The target is a DUF1858 domain-containing protein from Bacillota: MMKIIQLNNSLYDICQKHPEVISIMSELGFTHINKPGLLQTAGKVMTIEKGCKMRGIPFDMVAKTFEQHGFTLMED

The starting antibody Fv, with heavy and light chains each numbered sequentially: VH: EVQLQESGAELMKPGASVKISCKATGYTFTDYFMEWIKQRPGHSLEWIGEIDPEFGIKYYNEKVKGKVTFTADASSNTAYMQLSSLTSEDSAVYYCARGGFIFAYWGQGTTLTVSS VL: DIELTQSPATLSVTPGDSVSLSCRASQSASQFLHWYQQKSHESPRLLIKYISMSMSGIPSRFSGSGSGTDFTLSINSVETEDFGVYFCQQSLDQPFTFGGGTKLDIK

All structures here are modeled, and every effect on binding is a prediction drawn from them, not a measurement.

## Trial 1: heavy 101

What does heavy F101W do in CDR-H3? Predicted binding is reduced, and the starting sequence remains the working design. The substitution enlarges an aromatic side chain, but neither version settles reliably on the target, so no contacts explain the loss.

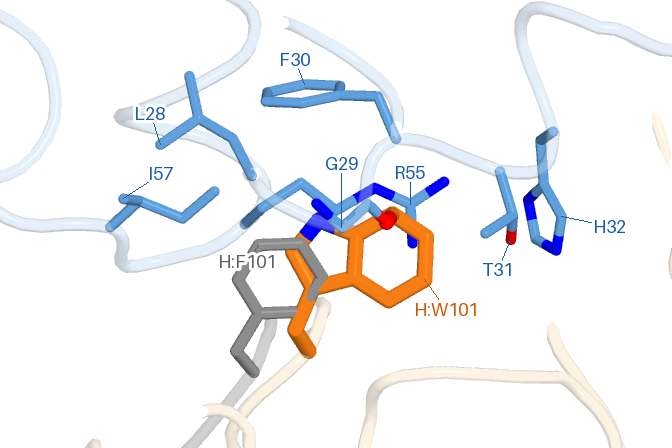
Heavy F101W is shown with target L28 through H32, R55 and I57, with the old side chain gray, the new one orange and the target residues blue. Here and below, any dashes link polar atoms that lie close in one sampled model; the description keeps to bonds found in a majority of the models.

## Trial 2: light 32

How does light F32V fare in CDR-L1? It is inferior by the score and is dropped. Valine offers less hydrophobic surface than phenylalanine, though with the binder's placement uncertain in both cases, that is only a possible cause.

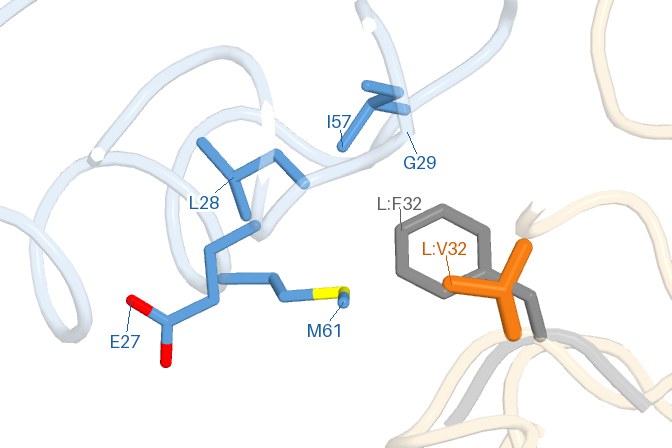
Light F32V is shown with target E27, L28, G29, I57 and M61.

## Trial 3: light 50

What follows from light Y50M in CDR-L2? Predicted affinity decreases, so the tyrosine stays. A flexible chain replaces a ring and its hydroxyl, but there is still no dependable model of the complex in which to trace the effect.

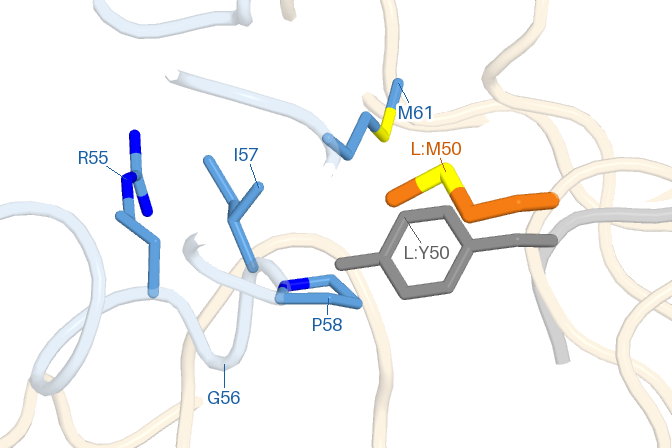
Light Y50M is shown with target R55, G56, I57, P58 and M61.

## Trial 4: light 94

What is the effect of light Q94D in CDR-L3? Predicted binding is improved, and the substitution enters the working design. The binder now takes a well-defined position, with light D94 lying against H32 in a target loop and forming a hydrogen bond to it. A short carboxylate is a good partner for histidine, and this pairing may help anchor the complex.

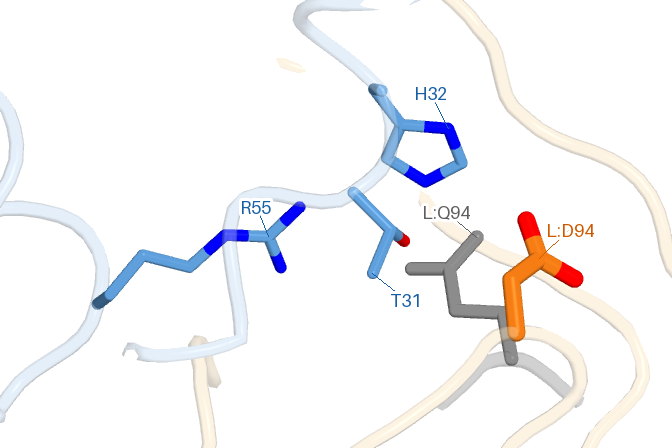
Light Q94D is shown with target T31, H32 and R55.

## Trial 5: heavy 59

How does heavy Y59T in CDR-H2 compare? Predicted affinity is far lower, and the substitution is discarded. Heavy Y59 rests against target H32, the same histidine that light D94 engages, whereas with threonine the binder has no reliable placement. A short side chain probably cannot replace the broad face of the ring.

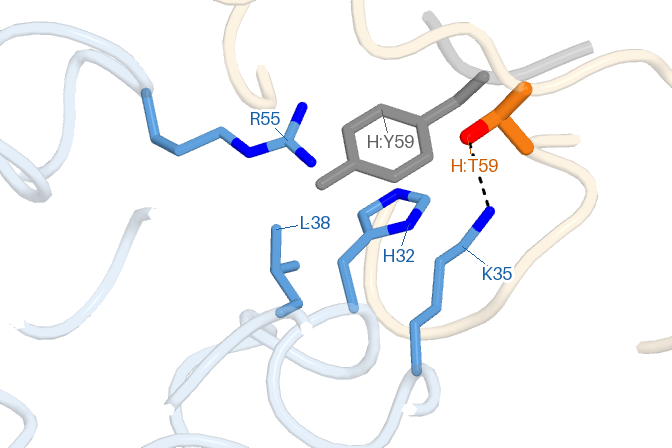
Heavy Y59T is shown with target H32, K35, L38 and R55.

## Trial 6: heavy 52

What happens with heavy D52N in CDR-H2? Predicted affinity increases sharply, and the substitution joins light Q94D in the working design. Aspartate sits against M54 in a target helix, while asparagine only grazes it, so added contact does not explain the gain. One possibility is that a neutral amide is easier than a charge to hold beside a hydrophobic methionine and near the acidic heavy E50 and E54.

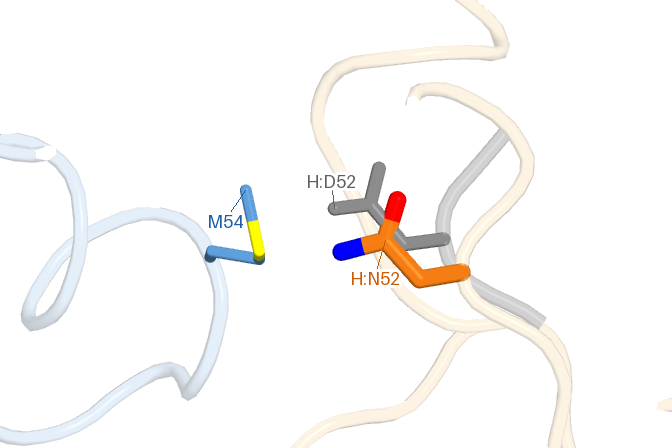
Heavy D52N is shown with target M54.

## Trial 7: heavy 100

Where does heavy G100L in CDR-H3 lead? Predicted binding is greatly reduced, so the glycine is kept. It lightly brushes target M54 and R55, and with leucine the complex is no longer well defined. There may be no room for a side chain here, or the loop may need a backbone shape that glycine adopts most easily.

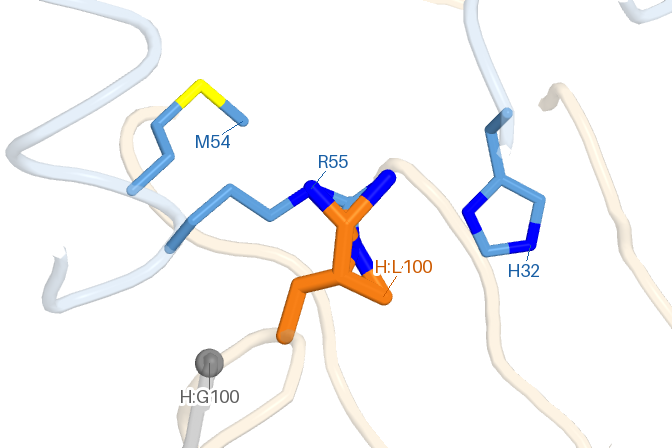
Heavy G100L is shown with target H32, M54 and R55.

## Trial 8: heavy 32

What comes of heavy Y32W in CDR-H1? It is far inferior by the score and is set aside. Tyrosine makes only glancing contact with target K53 and M54, and tryptophan keeps both while also skimming target G56. These contacts do not account for so large a loss; the tyrosine may instead help shape the binder's own loops.

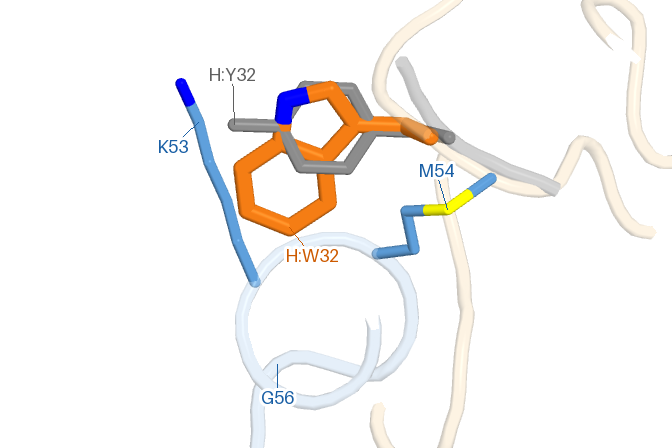
Heavy Y32W is shown with target K53, M54 and G56.

## Trial 9: heavy 101

What does heavy F101M do in CDR-H3? Predicted affinity falls steeply, and the working design keeps phenylalanine. Heavy F101 nestles against target G29, F30, R55 and I57, and its backbone forms a hydrogen bond with that of R55. With methionine, the binder's position becomes uncertain. Since tryptophan also loses in trial 1, the site seems to call for the size and shape of a phenyl ring, beyond mere hydrophobicity.

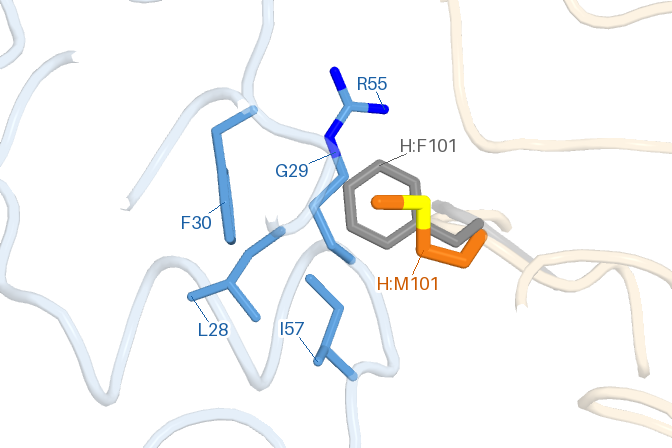
Heavy F101M is shown with target L28, G29, F30, R55 and I57.

## Trial 10: heavy 33

How does heavy F33W fare in CDR-H1? Predicted affinity is higher, and the working design becomes heavy F33W + heavy D52N + light Q94D. Both rings lie against the helical target residues M54 and R55, so the partners are the same. The larger indole plausibly covers more of the methionine and the long arginine side chain.

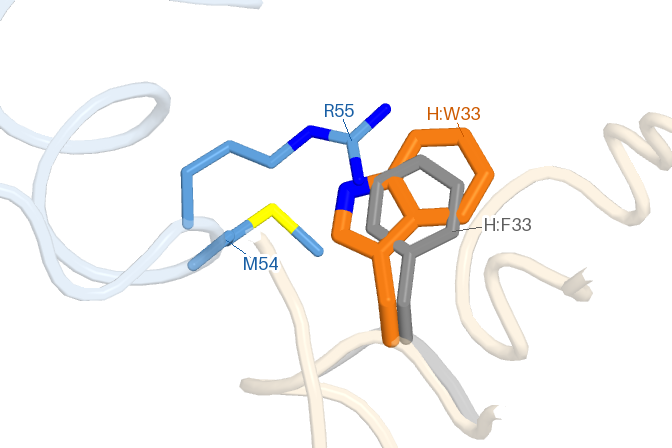
Heavy F33W is shown with target M54 and R55.

## Trial 11: light 50

What is the effect of light Y50V in CDR-L2? Predicted binding is much reduced, and the substitution is not kept. Light Y50 now has a clear role, lying along target G56, I57, P58 and M61 and making a hydrogen bond to the G56 backbone. With valine, no dependable arrangement emerges. Like methionine in trial 3, it lacks both the ring and the hydroxyl, and either could matter.

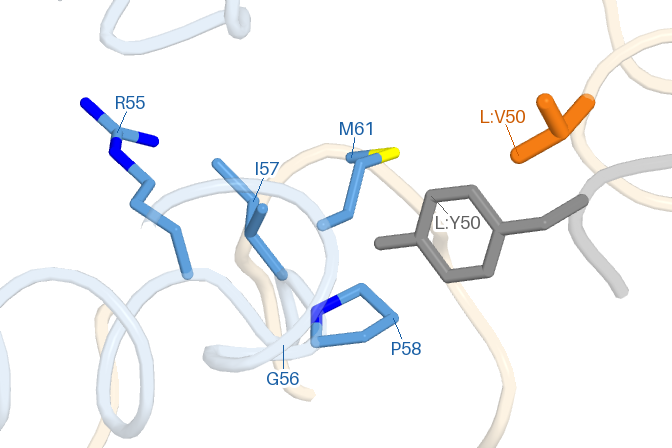
Light Y50V is shown with target R55, G56, I57, P58 and M61.

## Trial 12: heavy 55

What happens with heavy F55L in CDR-H2? Predicted binding is essentially unchanged, and the working design retains phenylalanine. The ring sits on a hydrophobic patch formed by target A42, V45 and M46, which leucine reaches only lightly. Elsewhere, heavy I57 loses its contact with target L38, while light D93 gains a hydrogen bond to target T31. The losses and the gain may roughly cancel.

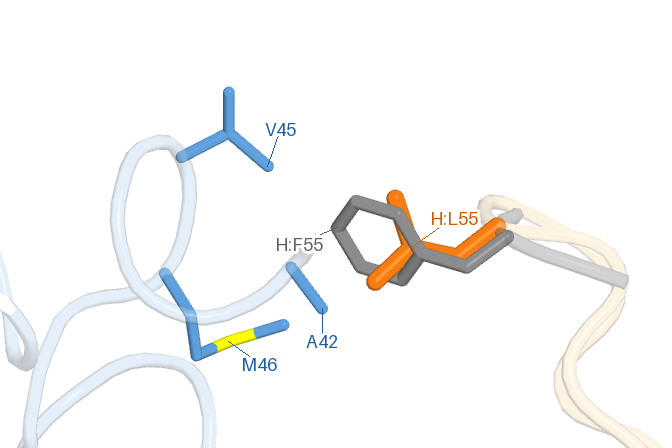
Heavy F55L is shown with target A42, V45 and M46.

## Trial 13: light 29

How does light A29V in CDR-L1 compare? Predicted affinity stays about level, and the substitution is not adopted. Neither residue makes lasting contact with the target, so the extra hydrophobic bulk apparently has nothing there to engage.

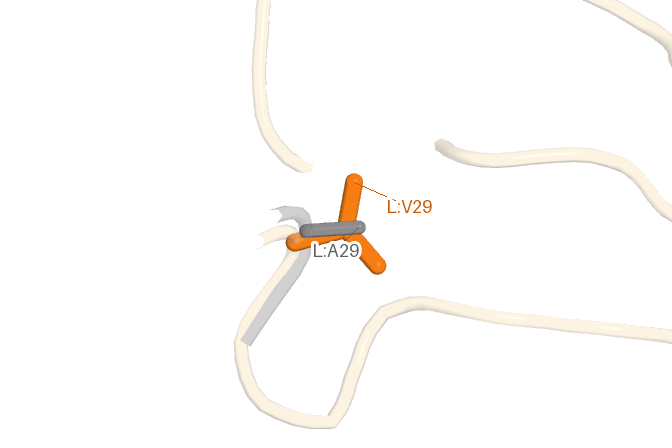
Light A29V is shown with no target residue close enough to be drawn.

## Trial 14: heavy 32

What follows from heavy Y32D in CDR-H1? Predicted affinity is much lower, so the tyrosine stays. Aspartate grazes target K53 and M54 just as tyrosine does, but contacts vanish elsewhere. Heavy D31 loses its salt bridge to target K53, heavy F101 parts from target F30, and light F32 parts from target I57. Together with the tryptophan result, this suggests that heavy Y32 supports the surrounding interface in a way that neither a bigger ring nor a small acid can match.

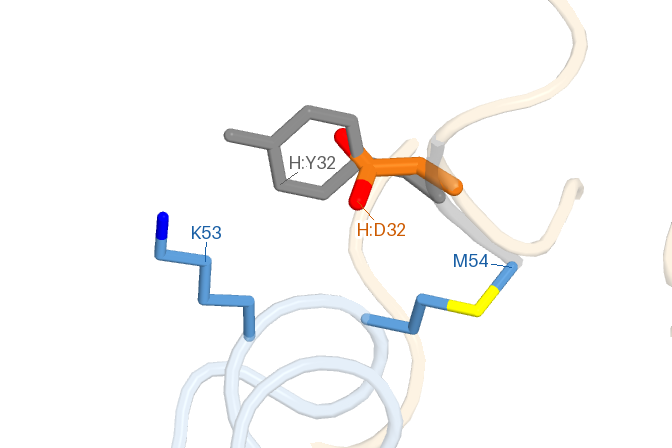
Heavy Y32D is shown with target K53 and M54.

## Trial 15: light 50

What comes of light Y50I in CDR-L2? Predicted affinity decreases greatly, and the working design stands. The tyrosine's hydrogen bond to the target G56 backbone and its contacts with G56, I57, P58 and M61 give way to an uncertain placement. Methionine, valine and isoleucine all lose here, which implies that a nonaromatic hydrophobic group is not enough for this stretch of the target.

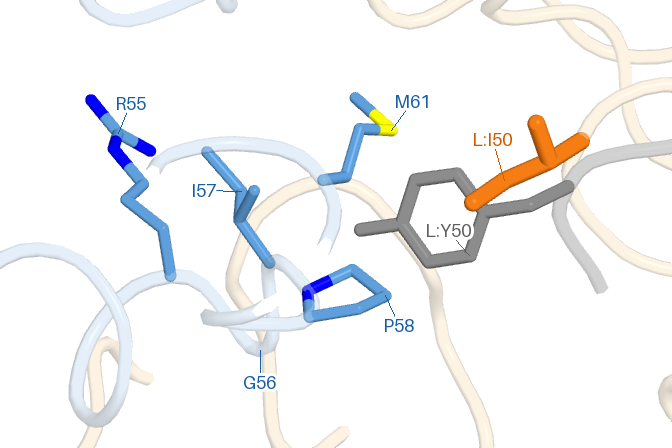
Light Y50I is shown with target R55, G56, I57, P58 and M61.

## Trial 16: heavy 56

What does heavy G56L do in CDR-H2? Predicted binding is about the same, and the substitution is left out. Neither glycine nor leucine touches the target consistently. Unlike heavy G100, this glycine seems to have space for a side chain, though adding leucine brings no evident benefit.

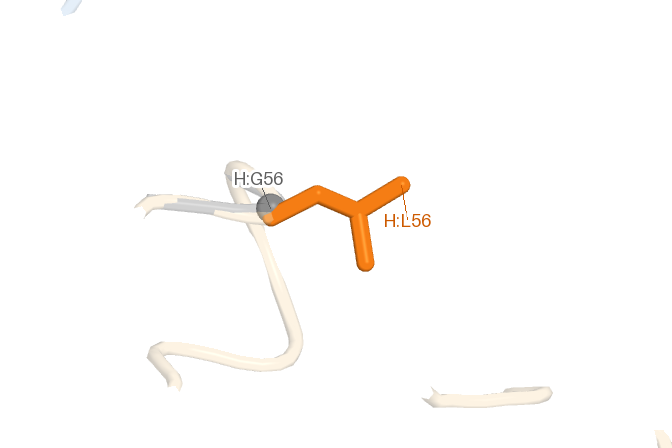
Heavy G56L is shown with no target residue close enough to be drawn.

## What the target wants

The best design overall carries heavy F33W + heavy D52N + light Q94D, with a well-defined modeled interface and predicted binding far better than at the start.

Its sequence is: VH: EVQLQESGAELMKPGASVKISCKATGYTFTDYWMEWIKQRPGHSLEWIGEINPEFGIKYYNEKVKGKVTFTADASSNTAYMQLSSLTSEDSAVYYCARGGFIFAYWGQGTTLTVSS VL: DIELTQSPATLSVTPGDSVSLSCRASQSASQFLHWYQQKSHESPRLLIKYISMSMSGIPSRFSGSGSGTDFTLSINSVETEDFGVYFCQQSLDDPFTFGGGTKLDIK

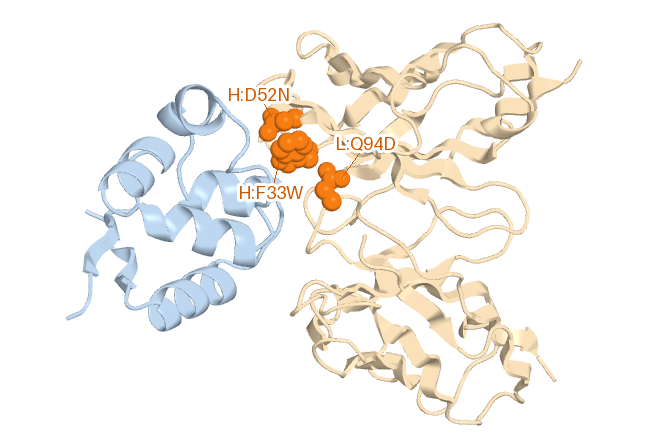
The whole final complex is shown with the target pale blue, the binder pale orange and the side chains that differ from the start as orange spheres.

The predictions favor aromatic side chains at the main contacts. These are phenylalanine at heavy 101 against target G29, F30, R55 and I57, tryptophan at heavy 33 over target M54 and R55, and tyrosine at light 50 along target G56, I57, P58 and M61. Light F32 adds cover on target L28, I57 and M61. Target H32 is well served by tyrosine at heavy 59 together with aspartate at light 94.

Acidic residues meet the target's positive charges: heavy D31, E50 and E54 form salt bridges with target K53, R55 and K50, respectively, although no trial tests them directly. At heavy 52, beside target M54, neutral asparagine is strongly favored over aspartate. The patch at target A42, V45 and M46 is more forgiving, accepting phenylalanine or leucine at heavy 55.

The predictions argue against trading the rings at heavy 59, heavy 101, light 32 or light 50 for the nonaromatic residues tried, and against enlarging heavy F101. They also favor preserving heavy Y32 and G100, even though both touch the target only lightly. Extra hydrophobic bulk at light 29 or heavy 56, away from the target, offers no predicted gain.